# Nanobody substitutions at a flagellin surface

The target is flagellin from Alphaproteobacteria.

Target sequence: MLSRAKPRDAYRQASFDARLLGSSRDELVLFCLEDFIDNLGQLELADRRFDHAARSRAITRCVTALTALELGIDRSAEMGATLAQFYGSAKNTLLNSIRQTDQGSVDSMKADFGDIANAFRQAMSG

Starting nanobody, numbered sequentially along the chain: EVQLVESGGGLVQPGGSLRLSCAASGFNFGGYYMSWVRQAPGKGLEWVAVINLLGNIIDYVDSVKGRFTISRDNAKKSLYLQMNSLRAEDTAVYYCARSYRRYYTGRFGIGVRGQGTLVTVSS

Predicted complex (target, then binder):
């Protein structure tokens, strides 16, 4: 009796589980950074479409990604305190944006978090 | 409701110093890049300096490097510009401005600005 989920859903679930279970700390951090940036993009799209439900989902996913990033900070690393301040400030900005988004703030977060993600990619390559 | 109020301008001799202050209200100051921009008489706006939300990324226009120091105090919601070794060409109205980074280019943009404070460097 074969009662598995549809192939697309099984692929997504298996890929997600394998990434989280087999990944180093840096790989998990990079995943969360990319997820945060992607959900900032979804927030921008929802704003352009005046889609309040999609906007709320994007904010929630951004905050969830930031919370995971905060929990994953390597406190022994030189950048740990700086990262905590960046993640905390971004979370506060998003929570204050529930009613209205400031596009300059979103652009700055995308640029800054993109730089952080690039730093993790370089560290993983070297 | 966003407000930026500059102060500390005045008349100073060449080689002198001034410290500009900017009091911010009506927004989450600690979450924004901030800049000083200036406008000399009859000229357009010139970007002078930028500081990120933590104070650990700072940049200046070449003409003021080594003479001007931007700083911020997030607890006081205040931005500062220490101007030393002032020259006649530094004469301008100085504006505090809320700033941001453009995602695709990395260049800084200028948003809301204050009313400005006049700095005159003259013998």
């Amino acid at each position: 009796m074969l009662s598995r989920a549809k192939p697309r859903d099984a692929y997504r679930q298996a890929s997600f589980d394998a990434r989280l279970l087999g990944s180093s700390r840096d790989e998990l951090v990079l995943f969360c950074l990319e997820d945060f940036i992607d959900n900032l993009g979804q927030l921008e799209l929802a704003d352009r479409r005046f889609d309040h439900a999609a906007r709320s989902r994007a904010i929630t996913r951004c905050v969830t990604a930031l919370t995971a990033l905060e929990l994953g900070i390597d406190r022994s690393a030189e950048m740990g305190a700086t990262l905590a301040q960046f993640y905390g400030s971004a979370k506060n900005t998003l929570l204050n944006s529930i009613r209205q988004t400031d596009q300059g703030s979103v652009d700055s977060m995308k640029a800054d978090f993109g730089d952080i993600a690039n730093a993790f990619r370089q560290a993983m390559s070297g | 409701e966003v407000q930026l109020v500059e102060s500390g301008g005045g008349l100073v001799q060449p080689g002198g110093s001034l410290r500009l202050s900017c009091a911010a209200s009506g927004f989450n100051f600690g979450g924004y890049y901030m800049s000083w921009v200036r406008q000399a008489p009859g000229k357009g706006l010139e970007w002078v300096a930028v500081i990120n939300l933590l104070g650990n990324i700072i940049d200046y226009v070449d003409s003021v490097k080594g003479r001007f120091t931007i700083s911020r105090d997030n607890a006081k919601k205040s931005l500062y510009l220490q101007m030393n070794s002032l020259r006649a060409e530094d004469t301008a109205v100085y504006y505090c401005a809320r700033s941001y980074r453009r995602y695709y280019t990395g260049r800084f943009g200028i948003g809301v600005r204050g009313q400005g404070t006049l700095v005159t460097v003259s013998s």

All structures and effects on binding described here are computed predictions, and none is an experimental measurement.

1. Tyr33→Asn, in the binder's CDR1 loop, is predicted to be damaging. In the starting design, which serves as the reference, the tyrosine lies against target Ser108 and Asp112 and hydrogen-bonds to the aspartate. With asparagine, no reliable binding arrangement emerges. The shorter amide probably cannot supply both the ring's surface and the hydroxyl's reach, and Tyr33 stays.

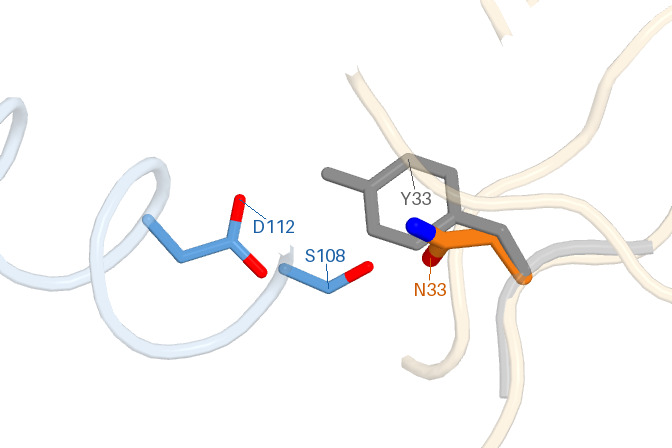
Tyr33→Asn is overlaid on the reference pose beside target Ser108 and Asp112, with the old side chain gray, the new one orange and target residues blue. Dashes in these pictures mark polar contacts in a single prediction; the text counts only contacts that most of the models share.

2. Together, Tyr32→Arg in CDR1 and Asn56→Ile in CDR2 are predicted to be advantageous. Arg32 turns a hydrogen bond with target Asp102 into a salt bridge, while Ile56 meets target Phe86 where asparagine only grazed Thr82. The binder shifts, so that its Gly31 backbone bonds to target Ser105 and its Arg98 gives up a salt bridge to Asp102. Either charge pairing or nonpolar contact could account for the gain. This design becomes the reference.

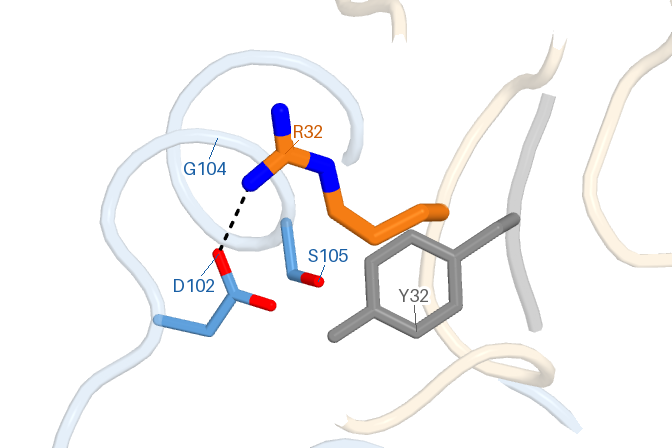
Tyr32→Arg is shown with target Asp102, Gly104 and Ser105.

3. Leu54→Ala in CDR2 is predicted to be advantageous and is kept. Leucine's side-chain contacts with target Gln85 and Phe86 give way to a backbone hydrogen bond with Gln85. Binder Asn52 also gains a hydrogen bond to target Asp112, and Ile56 now rests against target Thr82 and Gln85. The smaller residue may let this version of the loop settle closer to the helix.

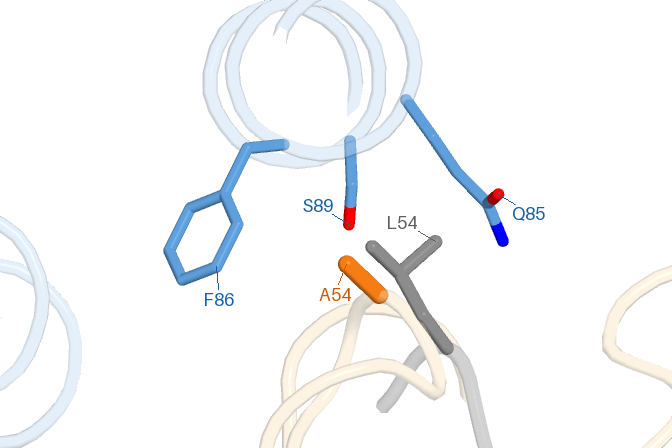
Leu54→Ala appears beside target Gln85, Phe86 and Ser89.

4. A design combining Gly31→Thr in CDR1, Ile57→Arg in CDR2 and Arg101→Leu in CDR3 is predicted to be severely damaging. It cannot be placed on the target with confidence. In the reference, Gly31 bonds to target Ser105, Ile57 contacts target Phe86 and Asp112, and Arg101 forms salt bridges with target Asp112 and Asp115. Leucine cannot pair with those acids, which is a plausible cause, although the other substitutions may contribute. None is retained.

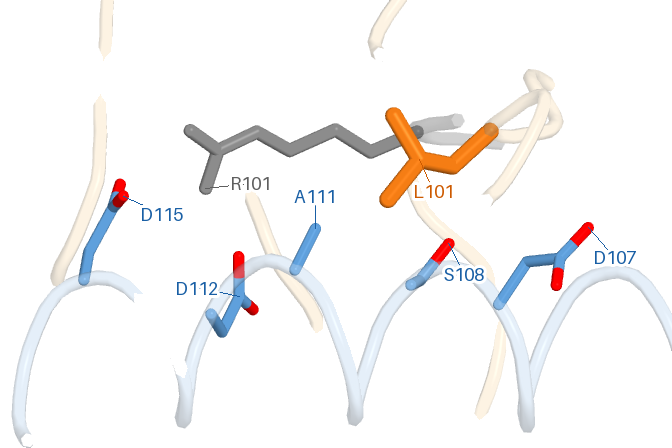
Arg101→Leu is overlaid on the reference pose near target Ser108, Ala111, Asp112 and Asp115.

5. Within CDR1, Asn28→Ser, Gly31→Pro and Arg32→Leu are jointly predicted to be highly damaging, and the reference stands. No dependable pose results. Asn28 had only marginal contact with target Thr93 and Asn96, so suspicion falls on the other two positions. Proline restricts a backbone that bonded to target Ser105, and leucine removes the charge that paired with target Asp102, but their effects cannot be separated.

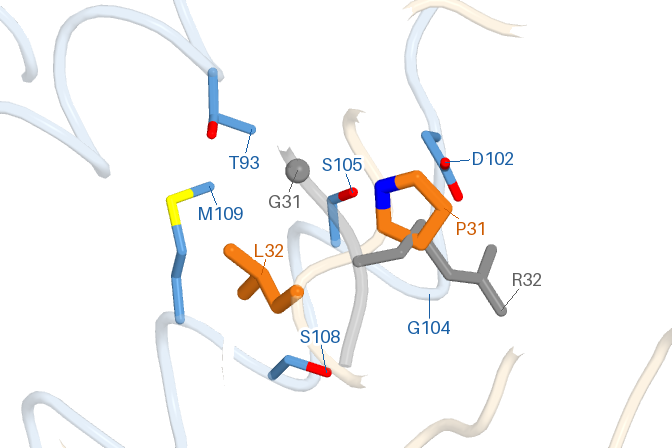
Arg32→Leu and Gly31→Pro are superimposed on the reference pose near target Thr93, Asp102, Gly104 and Ser105.

6. Ala54→Val alone, in CDR2, is predicted to be severely damaging and is dropped. Alanine made a backbone hydrogen bond with target Gln85, whereas the valine design has no trustworthy pose. A branched side chain may fit poorly in the loop as it stands here, but size alone is a weak explanation, since the larger leucine was accommodated earlier.

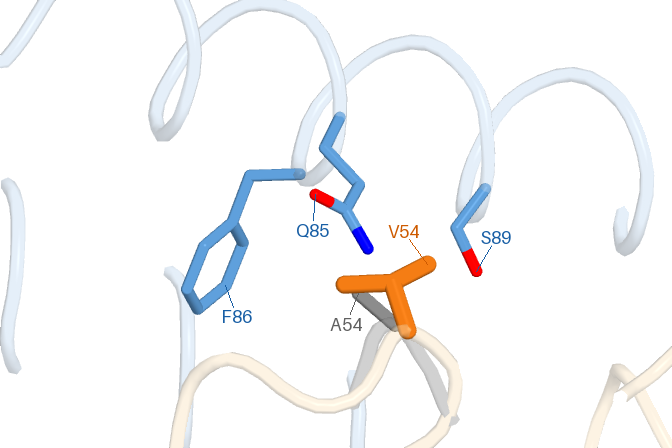
Ala54→Val is overlaid on the reference pose beside target Gln85, Phe86 and Ser89.

7. Pairing Leu53→Pro in CDR2 with Tyr103→Ala in CDR3 is predicted to be advantageous. Position 53 only skims the target before and after. Ala103 keeps the contact with target Lys110 and exchanges Ala111 for Asp107. Binder Asn52 and Ala54 lose their hydrogen bonds, and the backbone-to-backbone bond between Arg101 and target Ser108 disappears. The contacts therefore do not explain the gain, though proline may steady CDR2. Both substitutions enter the reference.

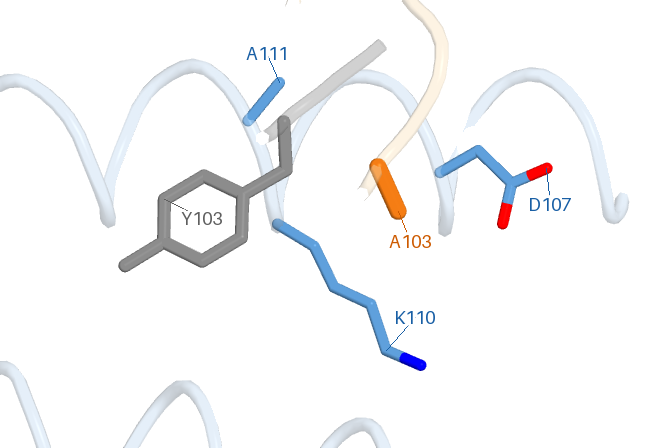
Tyr103→Ala is shown near target Asp107, Lys110 and Ala111, with the earlier binder laid onto the new pose.

8. The CDR3 substitutions Ala103→Tyr, Tyr104→Arg, Arg107→Thr and Phe108→Tyr are predicted to be advantageous as a group. The restored Tyr103 lies against target Lys110, and Arg101 recovers its backbone-to-backbone bond with target Ser108. Binder positions 104, 107 and 108 make no lasting target contact in either design, so any contribution from them is presumably indirect, perhaps through loop shape. All four are carried into the new reference.

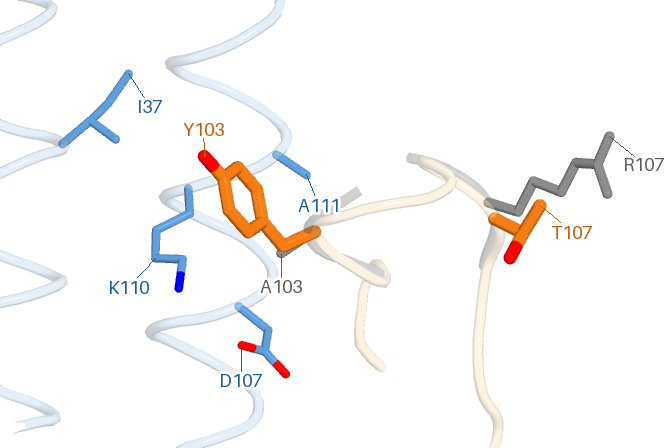
Ala103→Tyr and Arg107→Thr appear with target Ile37, Asp107, Lys110 and Ala111.

9. Asp59→Trp in CDR2 is predicted to be damaging, so aspartate stays. Neither residue holds a steady contact with the target, and binder Tyr103 even gains a backbone hydrogen bond to target Asp107. The contacts leave this outcome unexplained, although a large aromatic group with no partner may be a liability.

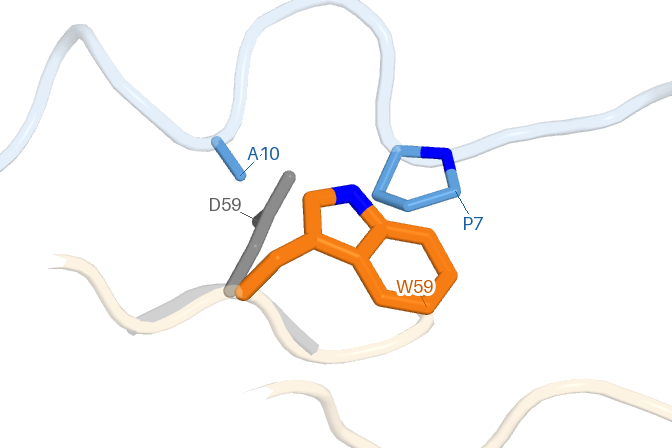
Asp59→Trp is shown with target Pro7 and Ala10, with the earlier binder laid onto the new pose.

10. In CDR2, Ala54→Val with Ile57→Thr is predicted to be damaging. Valine presses against target Ser89, which alanine only brushed, but threonine loses isoleucine's faint contacts with target Met1, Phe86 and Asp112. Binder Ile56 also leaves target Phe86. The lost nonpolar contact may outweigh the new one in this setting, and the reference is unchanged.

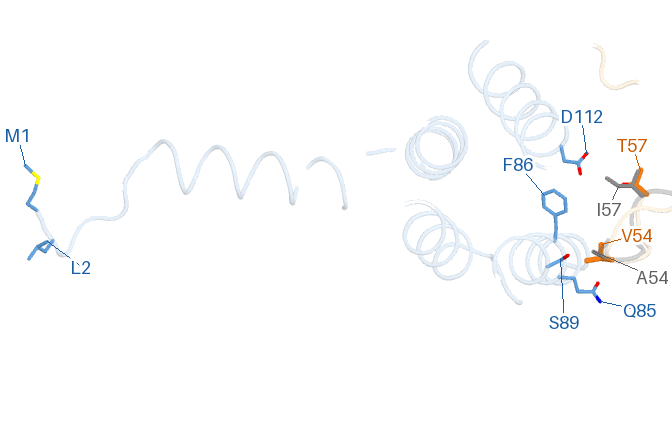
Ala54→Val and Ile57→Thr are drawn with target Met1, Gln85, Phe86, Ser89 and Asp112.

11. Gly31→Ile in CDR1 and Tyr103→Phe in CDR3 are together predicted to be damaging, and neither is kept. Phenylalanine preserves the contact with target Lys110. Ile31 touches target Thr93, Asp102 and Ser105 but lacks glycine's backbone bond to Ser105. Although binder Asn28 gains a hydrogen bond to target Asn96, binder Arg32, Ile56 and Arg101 all lose some contact, suggesting that bulk at position 31 disturbs the wider fit.

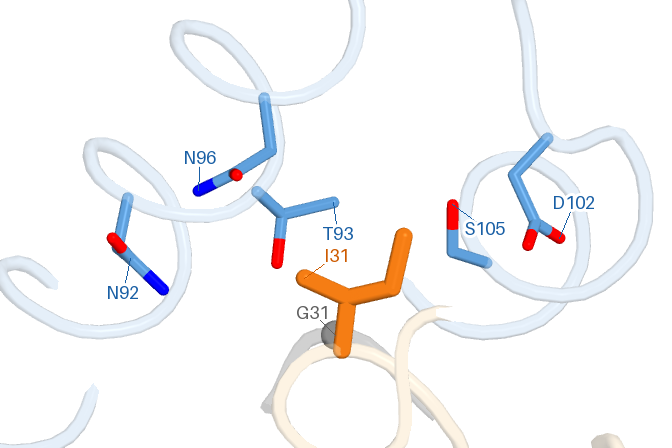
Gly31→Ile appears among target Asn92, Thr93, Asn96, Asp102 and Ser105.

12. Tyr33→Arg in CDR1 is predicted to be strongly damaging and is discarded. Arginine could in principle pair with target Asp112, yet the binder's placement becomes uncertain. Taken with the asparagine design, this suggests that the site favors a ring against target Ser108 and Asp112 with a well-placed hydroxyl, for which positive charge is no substitute.

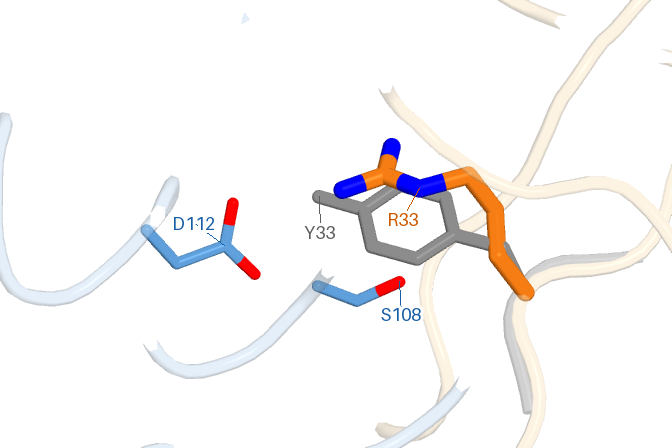
Tyr33→Arg is superimposed on the reference pose beside target Ser108 and Asp112.

13. The CDR2 substitution Ile56→Pro is predicted to be damaging. Isoleucine spans target Thr82, Gln85 and Phe86, while proline reaches only Gln85. Binder Ala54 gains contact with that glutamine, but Arg101 loses its backbone-to-backbone bond with target Ser108. Proline's compact ring probably covers too little of the helix and may also bend the loop. Ile56 remains.

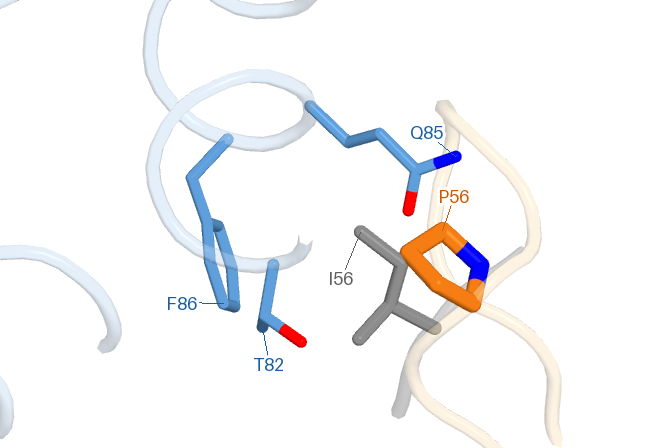
Ile56→Pro is shown against target Thr82, Gln85 and Phe86.

14. Combining Asn28→Thr in CDR1 with Ile58→Leu in CDR2 is predicted to be damaging, and both are set aside. Thr28 makes firmer contact with target Asn96 than asparagine did, while Leu58 loses a glancing contact with target Met1. These small changes at the rim offer no clear explanation.

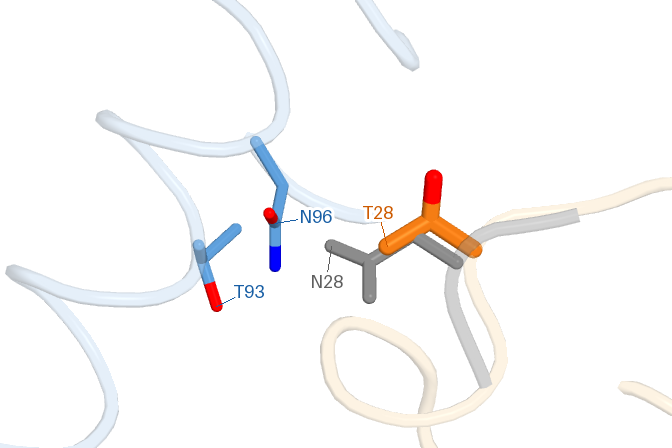
Asn28→Thr appears beside target Thr93 and Asn96.

15. On its own, Gly31→His in CDR1 is predicted to be severely damaging. Histidine keeps the backbone bond to target Ser105 and adds contacts with target Thr93 and Asn96, but binder Arg101 loses its backbone-to-backbone bond with target Ser108. As with isoleucine, a side chain here may nudge the binder out of position, or the loop may need glycine's flexibility. Gly31 is retained.

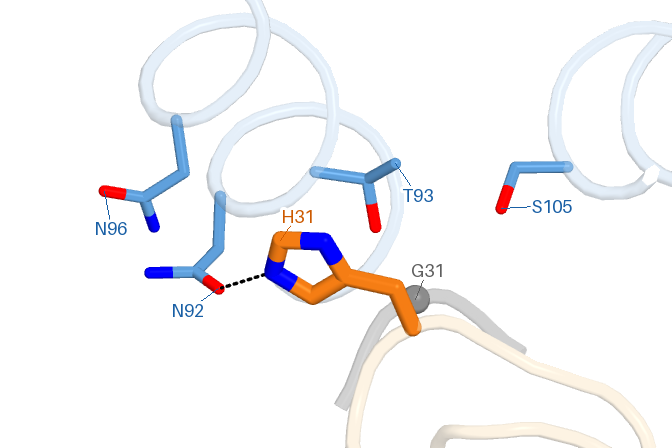
Gly31→His is drawn with target Asn92, Thr93, Asn96 and Ser105.

16. Ala54→Val and Ile57→Thr in CDR2, joined by Ser99→Thr in CDR3, are predicted to be highly damaging and are not adopted. Val54 meets target Ser89, Thr57 meets target Met1, and Arg32 gains contact with target Ser105. However, Ile56 leaves target Phe86 and Arg101 loses its backbone-to-backbone bond. Comparison with design 10 points to Thr99 for the extra cost, presumably through loop structure, since neither residue at 99 steadily touches the target.

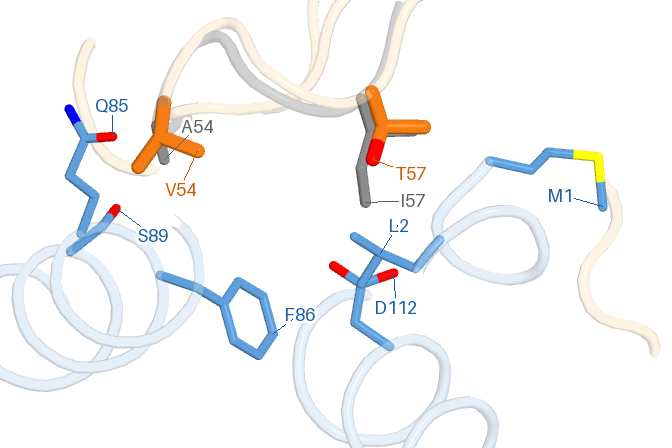
Ile57→Thr and Ala54→Val appear with target Met1, Gln85, Phe86, Ser89 and Asp112.

17. Ala54→Val and Ile57→Thr in CDR2, joined by Gly111→Asp in CDR3, are predicted to be advantageous and are adopted. Val54 now rests on target Phe86 as well as Ser89, and Thr57 on target Met1. Ile56 again leaves Phe86, Arg101 loses its backbone-to-backbone bond, and Arg32 sits less closely against target Asp102 while keeping the salt bridge. Only binder Asp111 distinguishes this design from design 10, so it accounts for the reversal in this background. It has no stable target contact and may act by altering how the loops are presented.

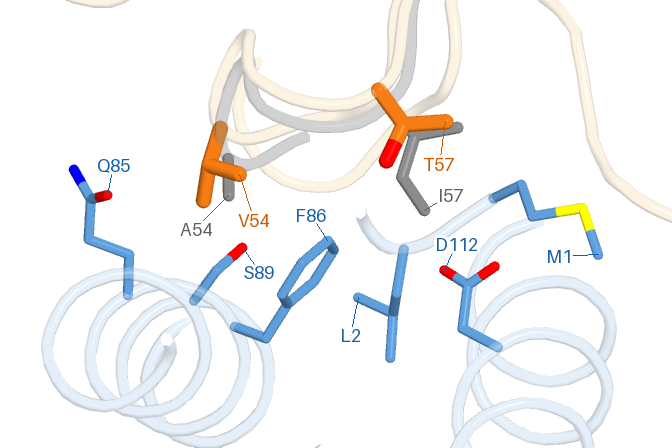
Ala54→Val and Ile57→Thr are shown near target Met1, Leu2, Gln85, Phe86, Ser89 and Asp112.

Design 17 is the best overall. It is predicted to be far better than the starting nanobody, and its interface is modelled with confidence.

Its sequence: EVQLVESGGGLVQPGGSLRLSCAASGFNFGGRYMSWVRQAPGKGLEWVAVINPVGITIDYVDSVKGRFTISRDNAKKSLYLQMNSLRAEDTAVYYCARSYRRYRTGTYGIDVRGQGTLVTVSS

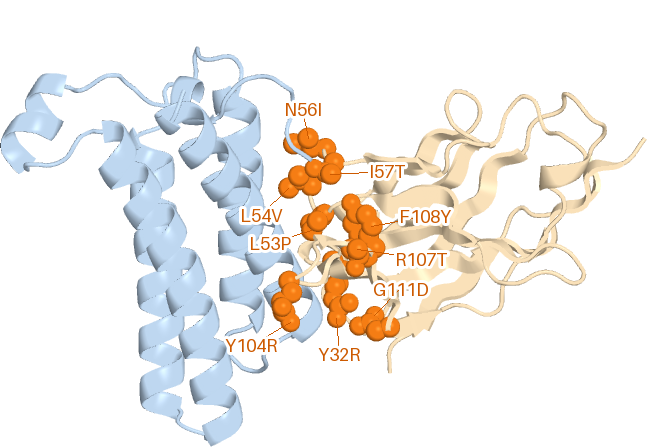
The whole final complex has the target in pale blue and the binder in pale orange, with side chains that differ from the start as orange spheres.

The predictions favor a binder that meets this flagellin's acidic residues with arginines: Arg32 for target Asp102, and Arg101 for target Asp112 and Asp115. They also favor tyrosine at binder position 33, against target Ser108 and Asp112, and glycine at 31, whose backbone bonds to target Ser105. Binder Tyr100 and Tyr103 extend the interface to target Gly104 and Lys110, respectively. Along the target helix from Thr82 to Ser89, modest nonpolar side chains are preferred, with isoleucine at binder position 56 and alanine or valine at 54. Valine is favored only in the design that also carries Thr57 and Asp111.

The predictions argue against side chains at binder position 31, asparagine or arginine at 33, proline at 56 and tryptophan at 59. Replacing either salt-bridging arginine with leucine also looks risky, although that evidence comes from combined substitutions. Added contacts alone do not ensure better predicted binding, and a loop residue with no steady target contact can decide whether a change at the interface pays off.